Student: The target is an EVE domain-containing protein from Sulfolobales: MYIVINGKINNFLFSLDDYLNRKSSFIKRFDEGIFIWGTSRLYSVEGPGTKVFLYLSRDEERGFDGCIVLSGVIKETGELKEKYWPEGEWPHYMAIKVSAIPKSVLENRDTKRWKCVTREELKKFNFRPLPGIQKLDDKIGEEIEIKLKS

The starting minibinder is: MTSKEIKKVLKELIKEQGASEKAGEDMLTAMDFVVAKEVGLPFELPKDMSDYDEDMGKDAIEYLSEKSAKVREYYKELKKLAKKQ

Structure prediction before any mutation:
């Protein structure tokens, strides 16, 4: 089963830096290859073993038009009893074993150079991420995974 | 126009897209938030919508408006009413 999580690029950049450099005390609880994502709610469909895509919404200030930047498998969810992301309050977390992050996302801090699965490409699947968490048809999820790795 | 009718339409459309059952009510709140921001009125989102912001709201409203004339009309009417304040 695939789900899509809609999130903010600032939160992704923080989590990506922590994923790559293992800076936070919180991420050190987890094995290498784990990506930490904060959530405002616990959803019953996001249990361990669920396949996940992270979609980042558009950011007009950055000229970022939104795209899927990461695929993975949920390994753990729980309560986040410490501050992880610098902005907002995020009472829950999701620990994601990363399956793919596009090389262009890993190598560039300039989002204009990112080659990811864009909002326009998702529209061709008659799918556009909504706020929160969405279930995704398995066939569409498999096609998006292939595009993300290409 | 009744908020109950549009709420039902939103819940059905959002459910068809694989979103949670609560997302329809959240979308009504999000529409109010987006409209308030567009016209300069204060509005604070509930705590359990902290993942949500104006950009996500605009993207979702655009998508759902493409799928439903009722959603599109409701959004336009909200903007007209908000500008009168």
């Amino acid at each position: 089963m695939y789900i899509v999580i809609n999130g903010k690029i600032n939160n992704f950049l923080f989590s990506l830096d922590d994923y790559l450099n293992r800076k936070s005390s919180f991420i050190k609880r987890f094995d290498e290859g784990i990506f930490i994502w904060g959530t405002s709610r616990l959803y019953s469909v996001e249990g361990p073993g669920t396949k996940v895509f992270l979609y980042l919404s558009r950011d007009e200030e950055r000229g970022f038009d939104g795209c899927i930047v990461l695929s993975g498998v949920i390994k753990e969810t729980g309560e986040l009893k410490e501050k992880y992301w610098p902005e907002g309050e995020w009472p829950h977390y999701m620990a994601i074993k990363v399956s793919a992050i596009p090389k262009s996302v890993l190598e560039n801090r300039d989002t204009k150079r990112w080659k990811c699965v864009t909002r326009e490409e998702l529209k061709k699947f008659n799918f556009r991420p909504l706020p929160g968490i969405q279930k995704l048809d398995d066939k569409i999820g498999e096609e998006i995974e292939i595009k993300l790795k290409s | 126009m009744t908020s109950k009718e549009i709420k039902k339409v939103l819940k059905e459309l959002i459910k068809e897209q694989g979103a949670s059952e609560k997302a329809g009510e959240d979308m009504l709140t999000a529409m109010d938030f987006v409209v308030a921001k567009e016209v300069g009125l204060p509005f604070e989102l509930p705590k359990d919508m902290s993942d949500y912001d104006e950009d996500m709201g605009k993207d979702a409203i655009e998508y759902l408006s493409e799928k439903s004339a009722k959603v599109r009309e409701y959004y336009k009417e909200l903007k007209k009413l908000a500008k009168k304040q």

Tutor: All structures here, and all gains or losses in binding, are computed rather than measured.

Student: Binder A60, in helix 3, grazes target L130 and P131. After A60V, does the binder bind more or less avidly?

Tutor: Less avidly, the prediction suggests. No reliable bound arrangement emerges, so contacts cannot explain it, though branched valine may be too bulky here.

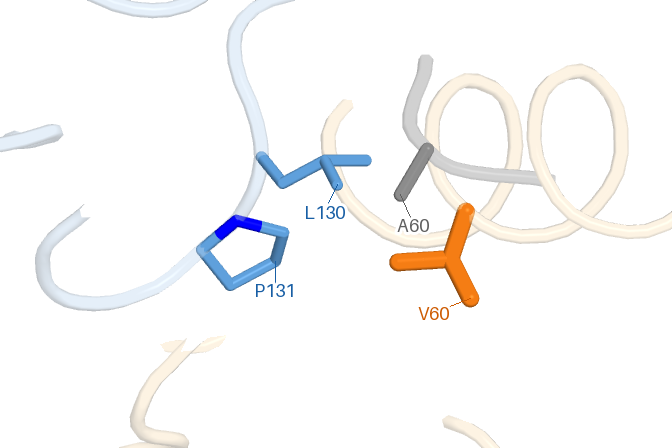
A60V beside target L130 and P131, with the old side chain gray, the new one orange and target residues blue. Throughout, dashed lines are the polar contacts of just the one model drawn; a bond that most other predictions lack is treated as absent in the text.

Student: Binder I14, in helix 1, rests against target L130. Does I14L leave affinity intact?

Tutor: Predicted affinity actually increases greatly, making this the running best. Leucine only brushes L130, but binder S50 gains hydrogen bonds to target K8 and E89, and binder D51 to target Y43. Binder E62 and K67 lose links to target R58 and N126, respectively. Leucine's shape may let the whole interface settle differently.

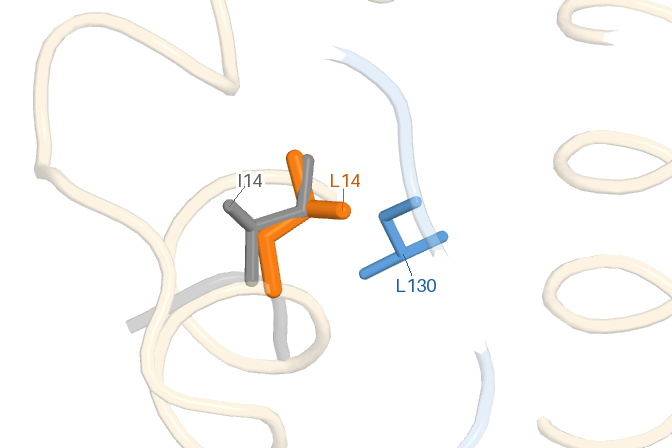
I14L beside target L130.

Student: Binder loop residue D51 hydrogen-bonds to target S40 and Y43 and leans on W90. Will D51G let the binder engage more strongly?

Tutor: No, far less strongly in the prediction, with no dependable placement. Glycine probably sacrifices those side-chain bonds and loosens the loop.

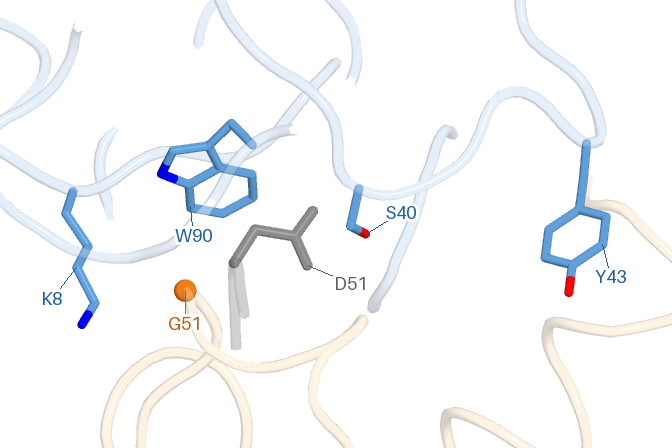
D51G with target K8, S40, Y43 and W90.

Student: Binder D59, in helix 3, forms salt bridges with target R58 and R119. After D59S, how well does this design bind?

Tutor: Much less well, by prediction. Serine hydrogen-bonds to target R119 and the P129 backbone, while binder D48 loses contacts with target R41. A neutral hydroxyl seems a poor substitute for a negative charge between arginines.

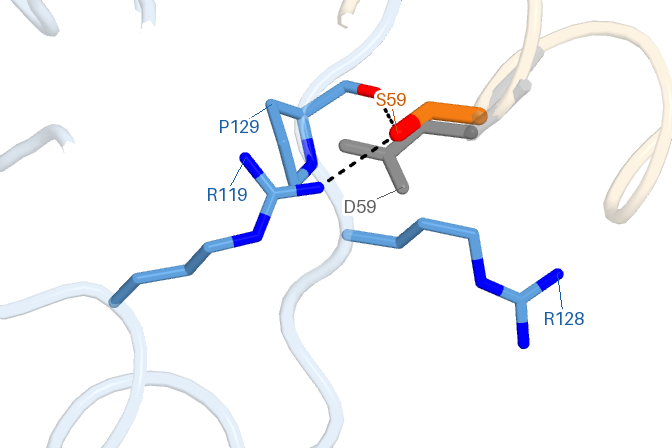
D59S with target R119, R128 and P129, the old binder laid onto the new pose.

Student: Back to binder D51, which meets target S40, Y43 and W90. Describe how D51P binds compared with the running best.

Tutor: It is predicted to bind far more weakly, and its position is uncertain. Rigid proline fares like flexible glycine, suggesting that losing the carboxylate is the shared problem.

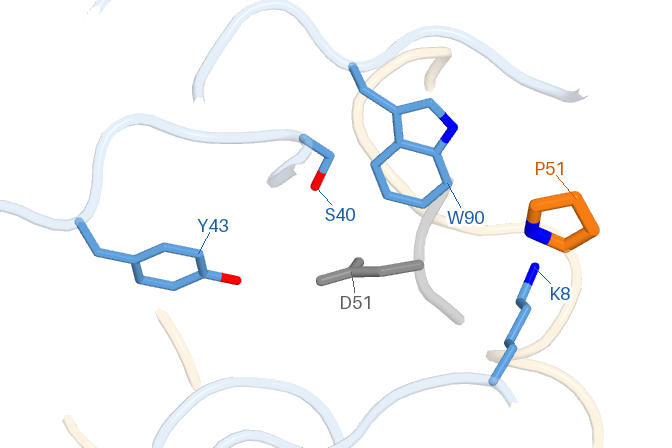
D51P laid onto the earlier pose, with target K8, S40, Y43 and W90.

Student: Binder loop residue M49 lightly touches target S40 and R41. Does M49Q lose affinity?

Tutor: Yes, much predicted affinity is lost. Glutamine keeps no stable target contact, the binder shifts, and its Q17 and G18 lose backbone hydrogen bonds to target Q134 and K135. Methionine may support the loop's shape.

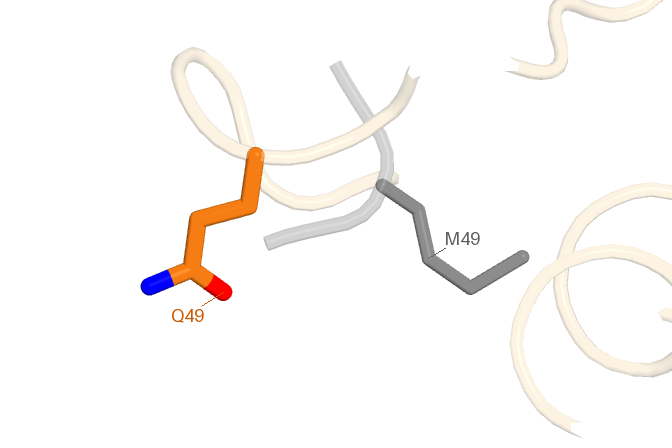
M49Q, the old binder laid onto the new pose, with no target residue close enough to draw.

Student: Binder D55, in helix 3, lies near target E60, another negative charge. After D55N, is binding more or less avid?

Tutor: More avid, as modelled, and D55N joins I14L in the running best. Asparagine hydrogen-bonds to target R58, including its backbone, and binder E66 gains a salt bridge with target R128. The amide probably relieves repulsion while staying polar.

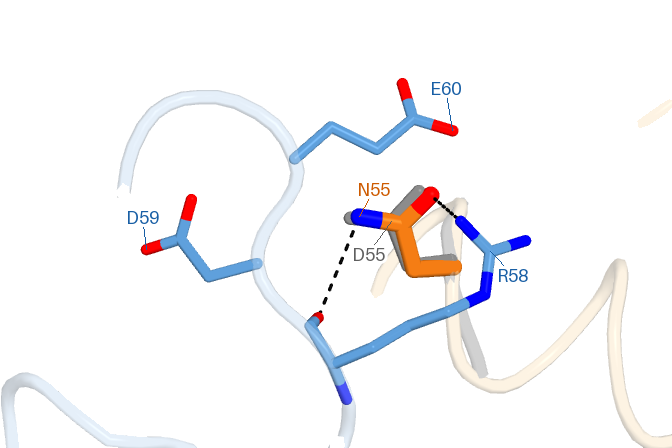
D55N with target R58, D59 and E60.

Student: Binder N55 now packs against target R58 and hydrogen-bonds to it. Does N55H leave affinity intact?

Tutor: No, predicted affinity drops sharply. Histidine touches target R58 and E60 without those bonds, and binder S50 loses contact with target E89 and W90. The ring apparently cannot reproduce the small amide's geometry.

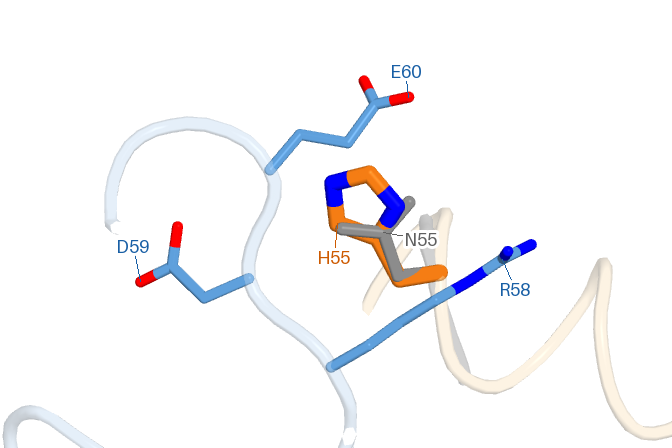
N55H with target R58, D59 and E60.

Student: Binder M49 still skims target S40 and R41. With D55N present, will M49Q let the binder engage more strongly?

Tutor: No, less strongly, the prediction says. Glutamine keeps those faint contacts, but binder S50 loses its bond to the target E89 backbone, and binder A60 its packing against target P131. Again, methionine's contribution looks indirect.

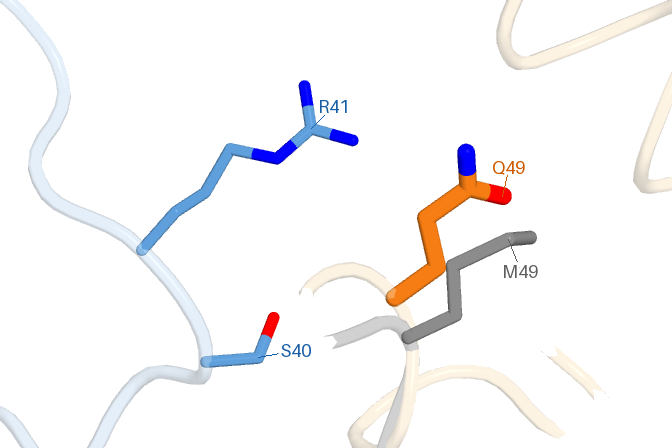
M49Q with target S40 and R41.

Student: Binder L64, in helix 3, just reaches target L130. After L64V, how well does this design bind?

Tutor: Better than before, by prediction, so L64V is carried forward. Valine has no persistent target contact, but binder Q17 gains hydrogen bonds to the backbone of target N126 and R128, and packs against R128. The smaller side chain may allow that closer approach.

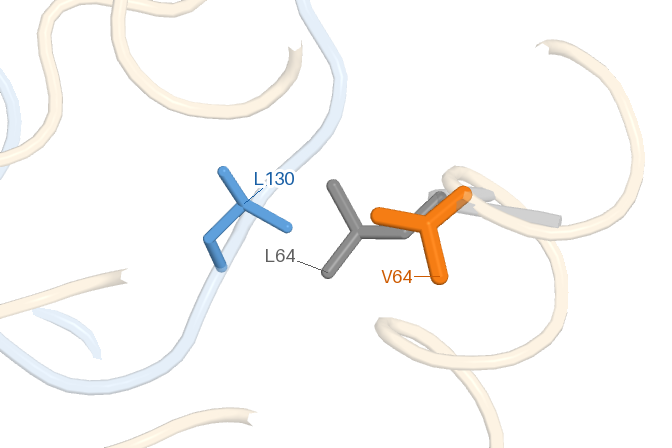
L64V beside target L130.

Student: In this design, binder L14 sits against target L130. Describe how L14R binds compared with the running best.

Tutor: It is expected to bind more weakly. Arginine only grazes L130, and although binder L13 and M27 now meet that residue, binder N55 loses a hydrogen bond to target R58. A charge probably suits this nonpolar spot poorly.

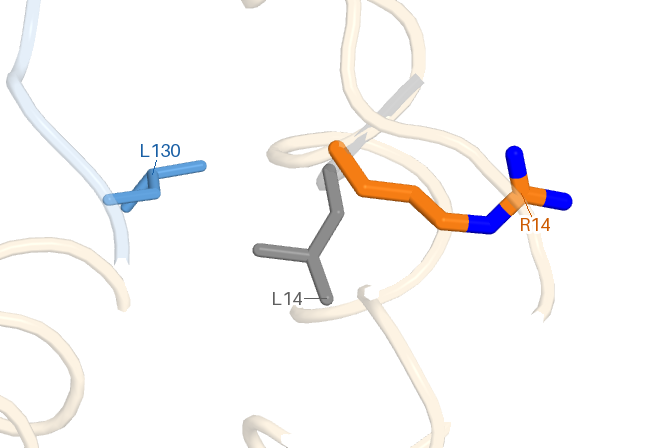
L14R beside target L130.

Student: Binder D26, in helix 2, makes a salt bridge with target R41. Does D26E lose affinity?

Tutor: Yes, the predicted loss is large, with no trustworthy bound structure. The charge is unchanged, so the extra methylene may misplace the carboxylate.

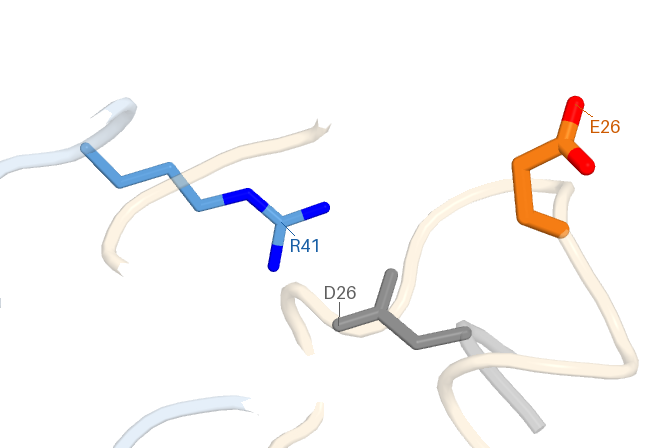
D26E laid onto the earlier pose, beside target R41.

Student: Binder E62, in helix 3, pairs with the charge of target R119. After E62D, is binding more or less avid?

Tutor: Far less avid, the prediction suggests, and the binder cannot be placed with confidence. Aspartate may fall short of the arginine, and it generally favors helices less than glutamate does.

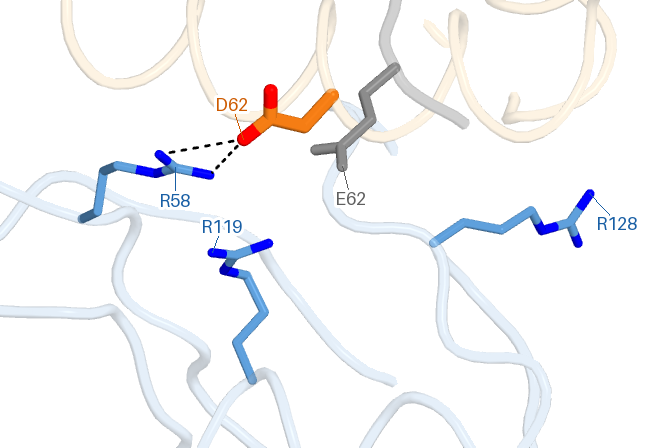
E62D with target R58, R119 and R128.

Student: Binder Y63, also in helix 3, lies against target R128. Does Y63P leave affinity intact?

Tutor: No, computed affinity drops steeply, leaving no convincing complex. Proline removes the aromatic ring and lacks the backbone hydrogen a helix needs, so it could disrupt both packing and fold.

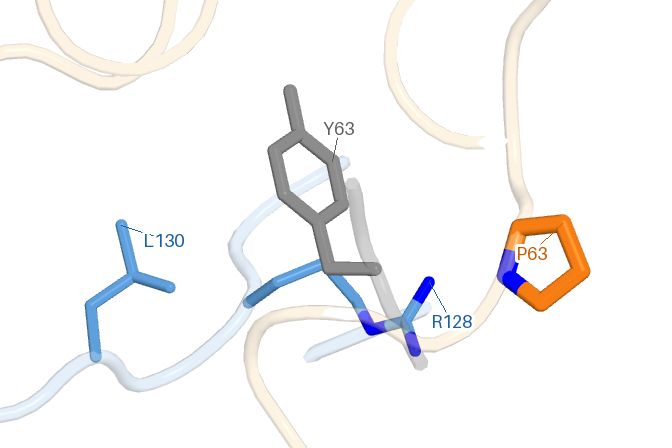
Y63P laid onto the earlier pose, with target R128 and L130.

Student: Returning to binder L14, against target L130, will L14E let the binder engage more strongly?

Tutor: No, much less strongly, as modelled. Glutamate finds no lasting target contact. Binder K58 gains a salt bridge with target E60, but binder N55, D59 and A60 all lose contacts. As with arginine, charge seems a poor replacement for hydrophobic packing.

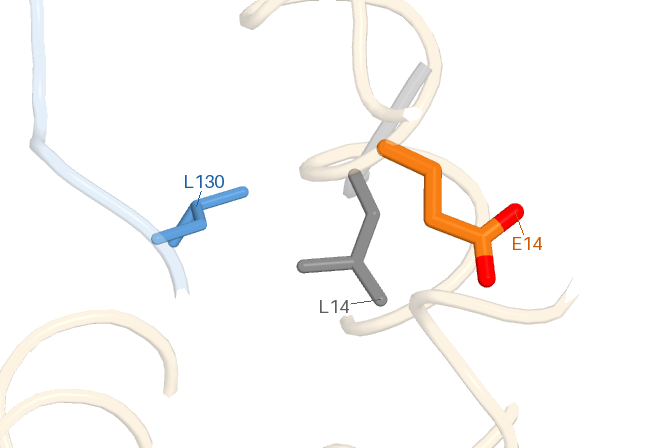
L14E beside target L130.

Student: Binder M56, in helix 3, nestles against target N6, G7 and S57. After M56L, how well does this design bind?

Tutor: Less well, by prediction. Leucine keeps target N6 but trades G7 and S57 for P129, L130 and P131, while binder E62 loses its salt bridge. Methionine's long, unbranched chain probably reaches where leucine cannot.

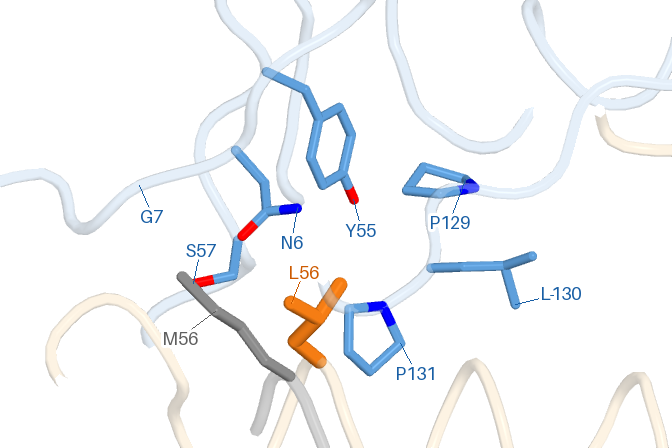
M56L with target N6, G7, Y55, S57, P129, L130 and P131.

Student: Binder Q17, in helix 1, hydrogen-bonds to the target backbone at N126 and R128, contacts target F127, R128 and L130, and bonds through its own backbone to target Q134. Describe how Q17H binds compared with the running best.

Tutor: It is predicted to bind far more weakly. Of those contacts, only the bond to Q134 survives. Histidine apparently cannot match the reach and bonding pattern of glutamine's amide.

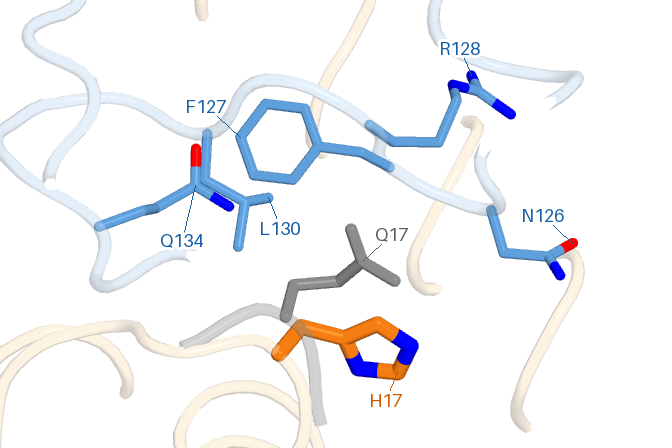
Q17H with target N126, F127, R128, L130 and Q134.

Student: Does Q17Y, replacing that same glutamine beside the target's N126 to L130 loop, lose affinity?

Tutor: Yes, predicted affinity falls greatly, and no clear binding arrangement remains. Together with histidine, this suggests that a ring fits poorly where the flexible amide lies.

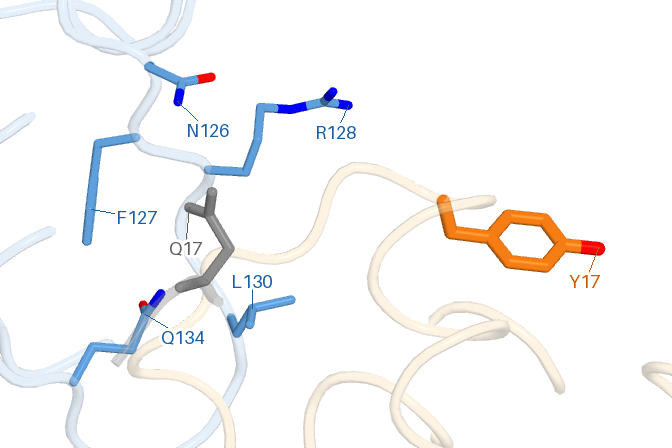
Q17Y laid onto the earlier pose, with target N126, F127, R128, L130 and Q134.

Student: Binder D51 now hydrogen-bonds to target S40 and rests on W90. After D51L, is binding more or less avid?

Tutor: Far less avid, as computed. Leucine still meets W90, but the S40 bond disappears, as does binder Y52's backbone bond to target K8. With glycine and proline also faring badly, the position seems to need aspartate's polar group.

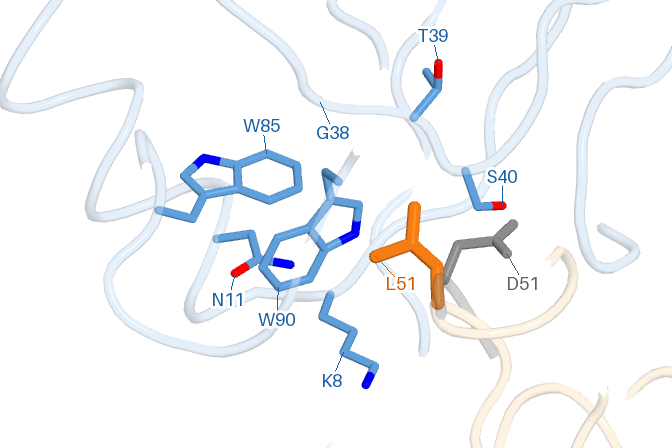
D51L among target residues including K8, S40 and W90.

Student: Which design comes out best overall?

Tutor: The one carrying I14L, D55N and L64V, which is predicted to bind far better than the start and has a confidently modelled interface. Its sequence is: MTSKEIKKVLKELLKEQGASEKAGEDMLTAMDFVVAKEVGLPFELPKDMSDYDENMGKDAIEYVSEKSAKVREYYKELKKLAKKQ

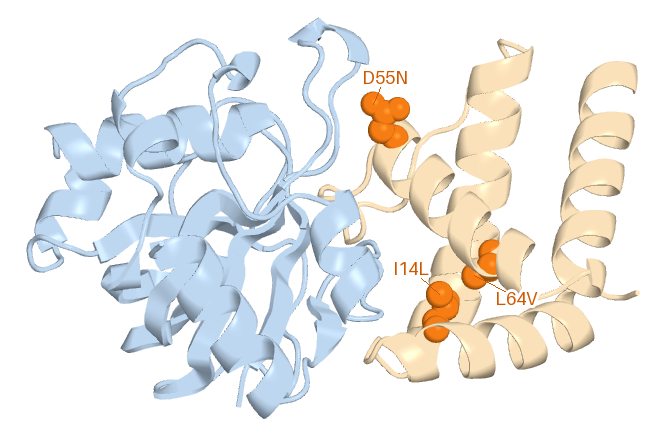
The final complex, with the target pale blue, the binder pale orange and side chains that differ from the start as orange spheres.

Student: What does this target want from a binder?

Tutor: The predictions favor acids of particular lengths facing its arginines: binder D26 at target R41, binder D59 at target R58 and R119, and binder E62 at R119. Near target E60, however, they prefer neutral asparagine at binder position 55. They also favor precise hydrogen bonding, from binder Q17 to the target's N126 and R128 backbone and from binder D51 to target S40.

For packing, they favor binder L14 against target L130, binder M56 against target N6, G7 and S57, and binder Y63 against target R128, though only proline is compared there. Where the binder makes little direct contact, they prefer methionine at 49 and valine at 64, and its position 60 does better with small alanine. On the binder, they argue against charges at 14, rings at 17 or 55, proline at 63, losing the carboxylate at 51 or 59, and treating aspartate and glutamate as interchangeable.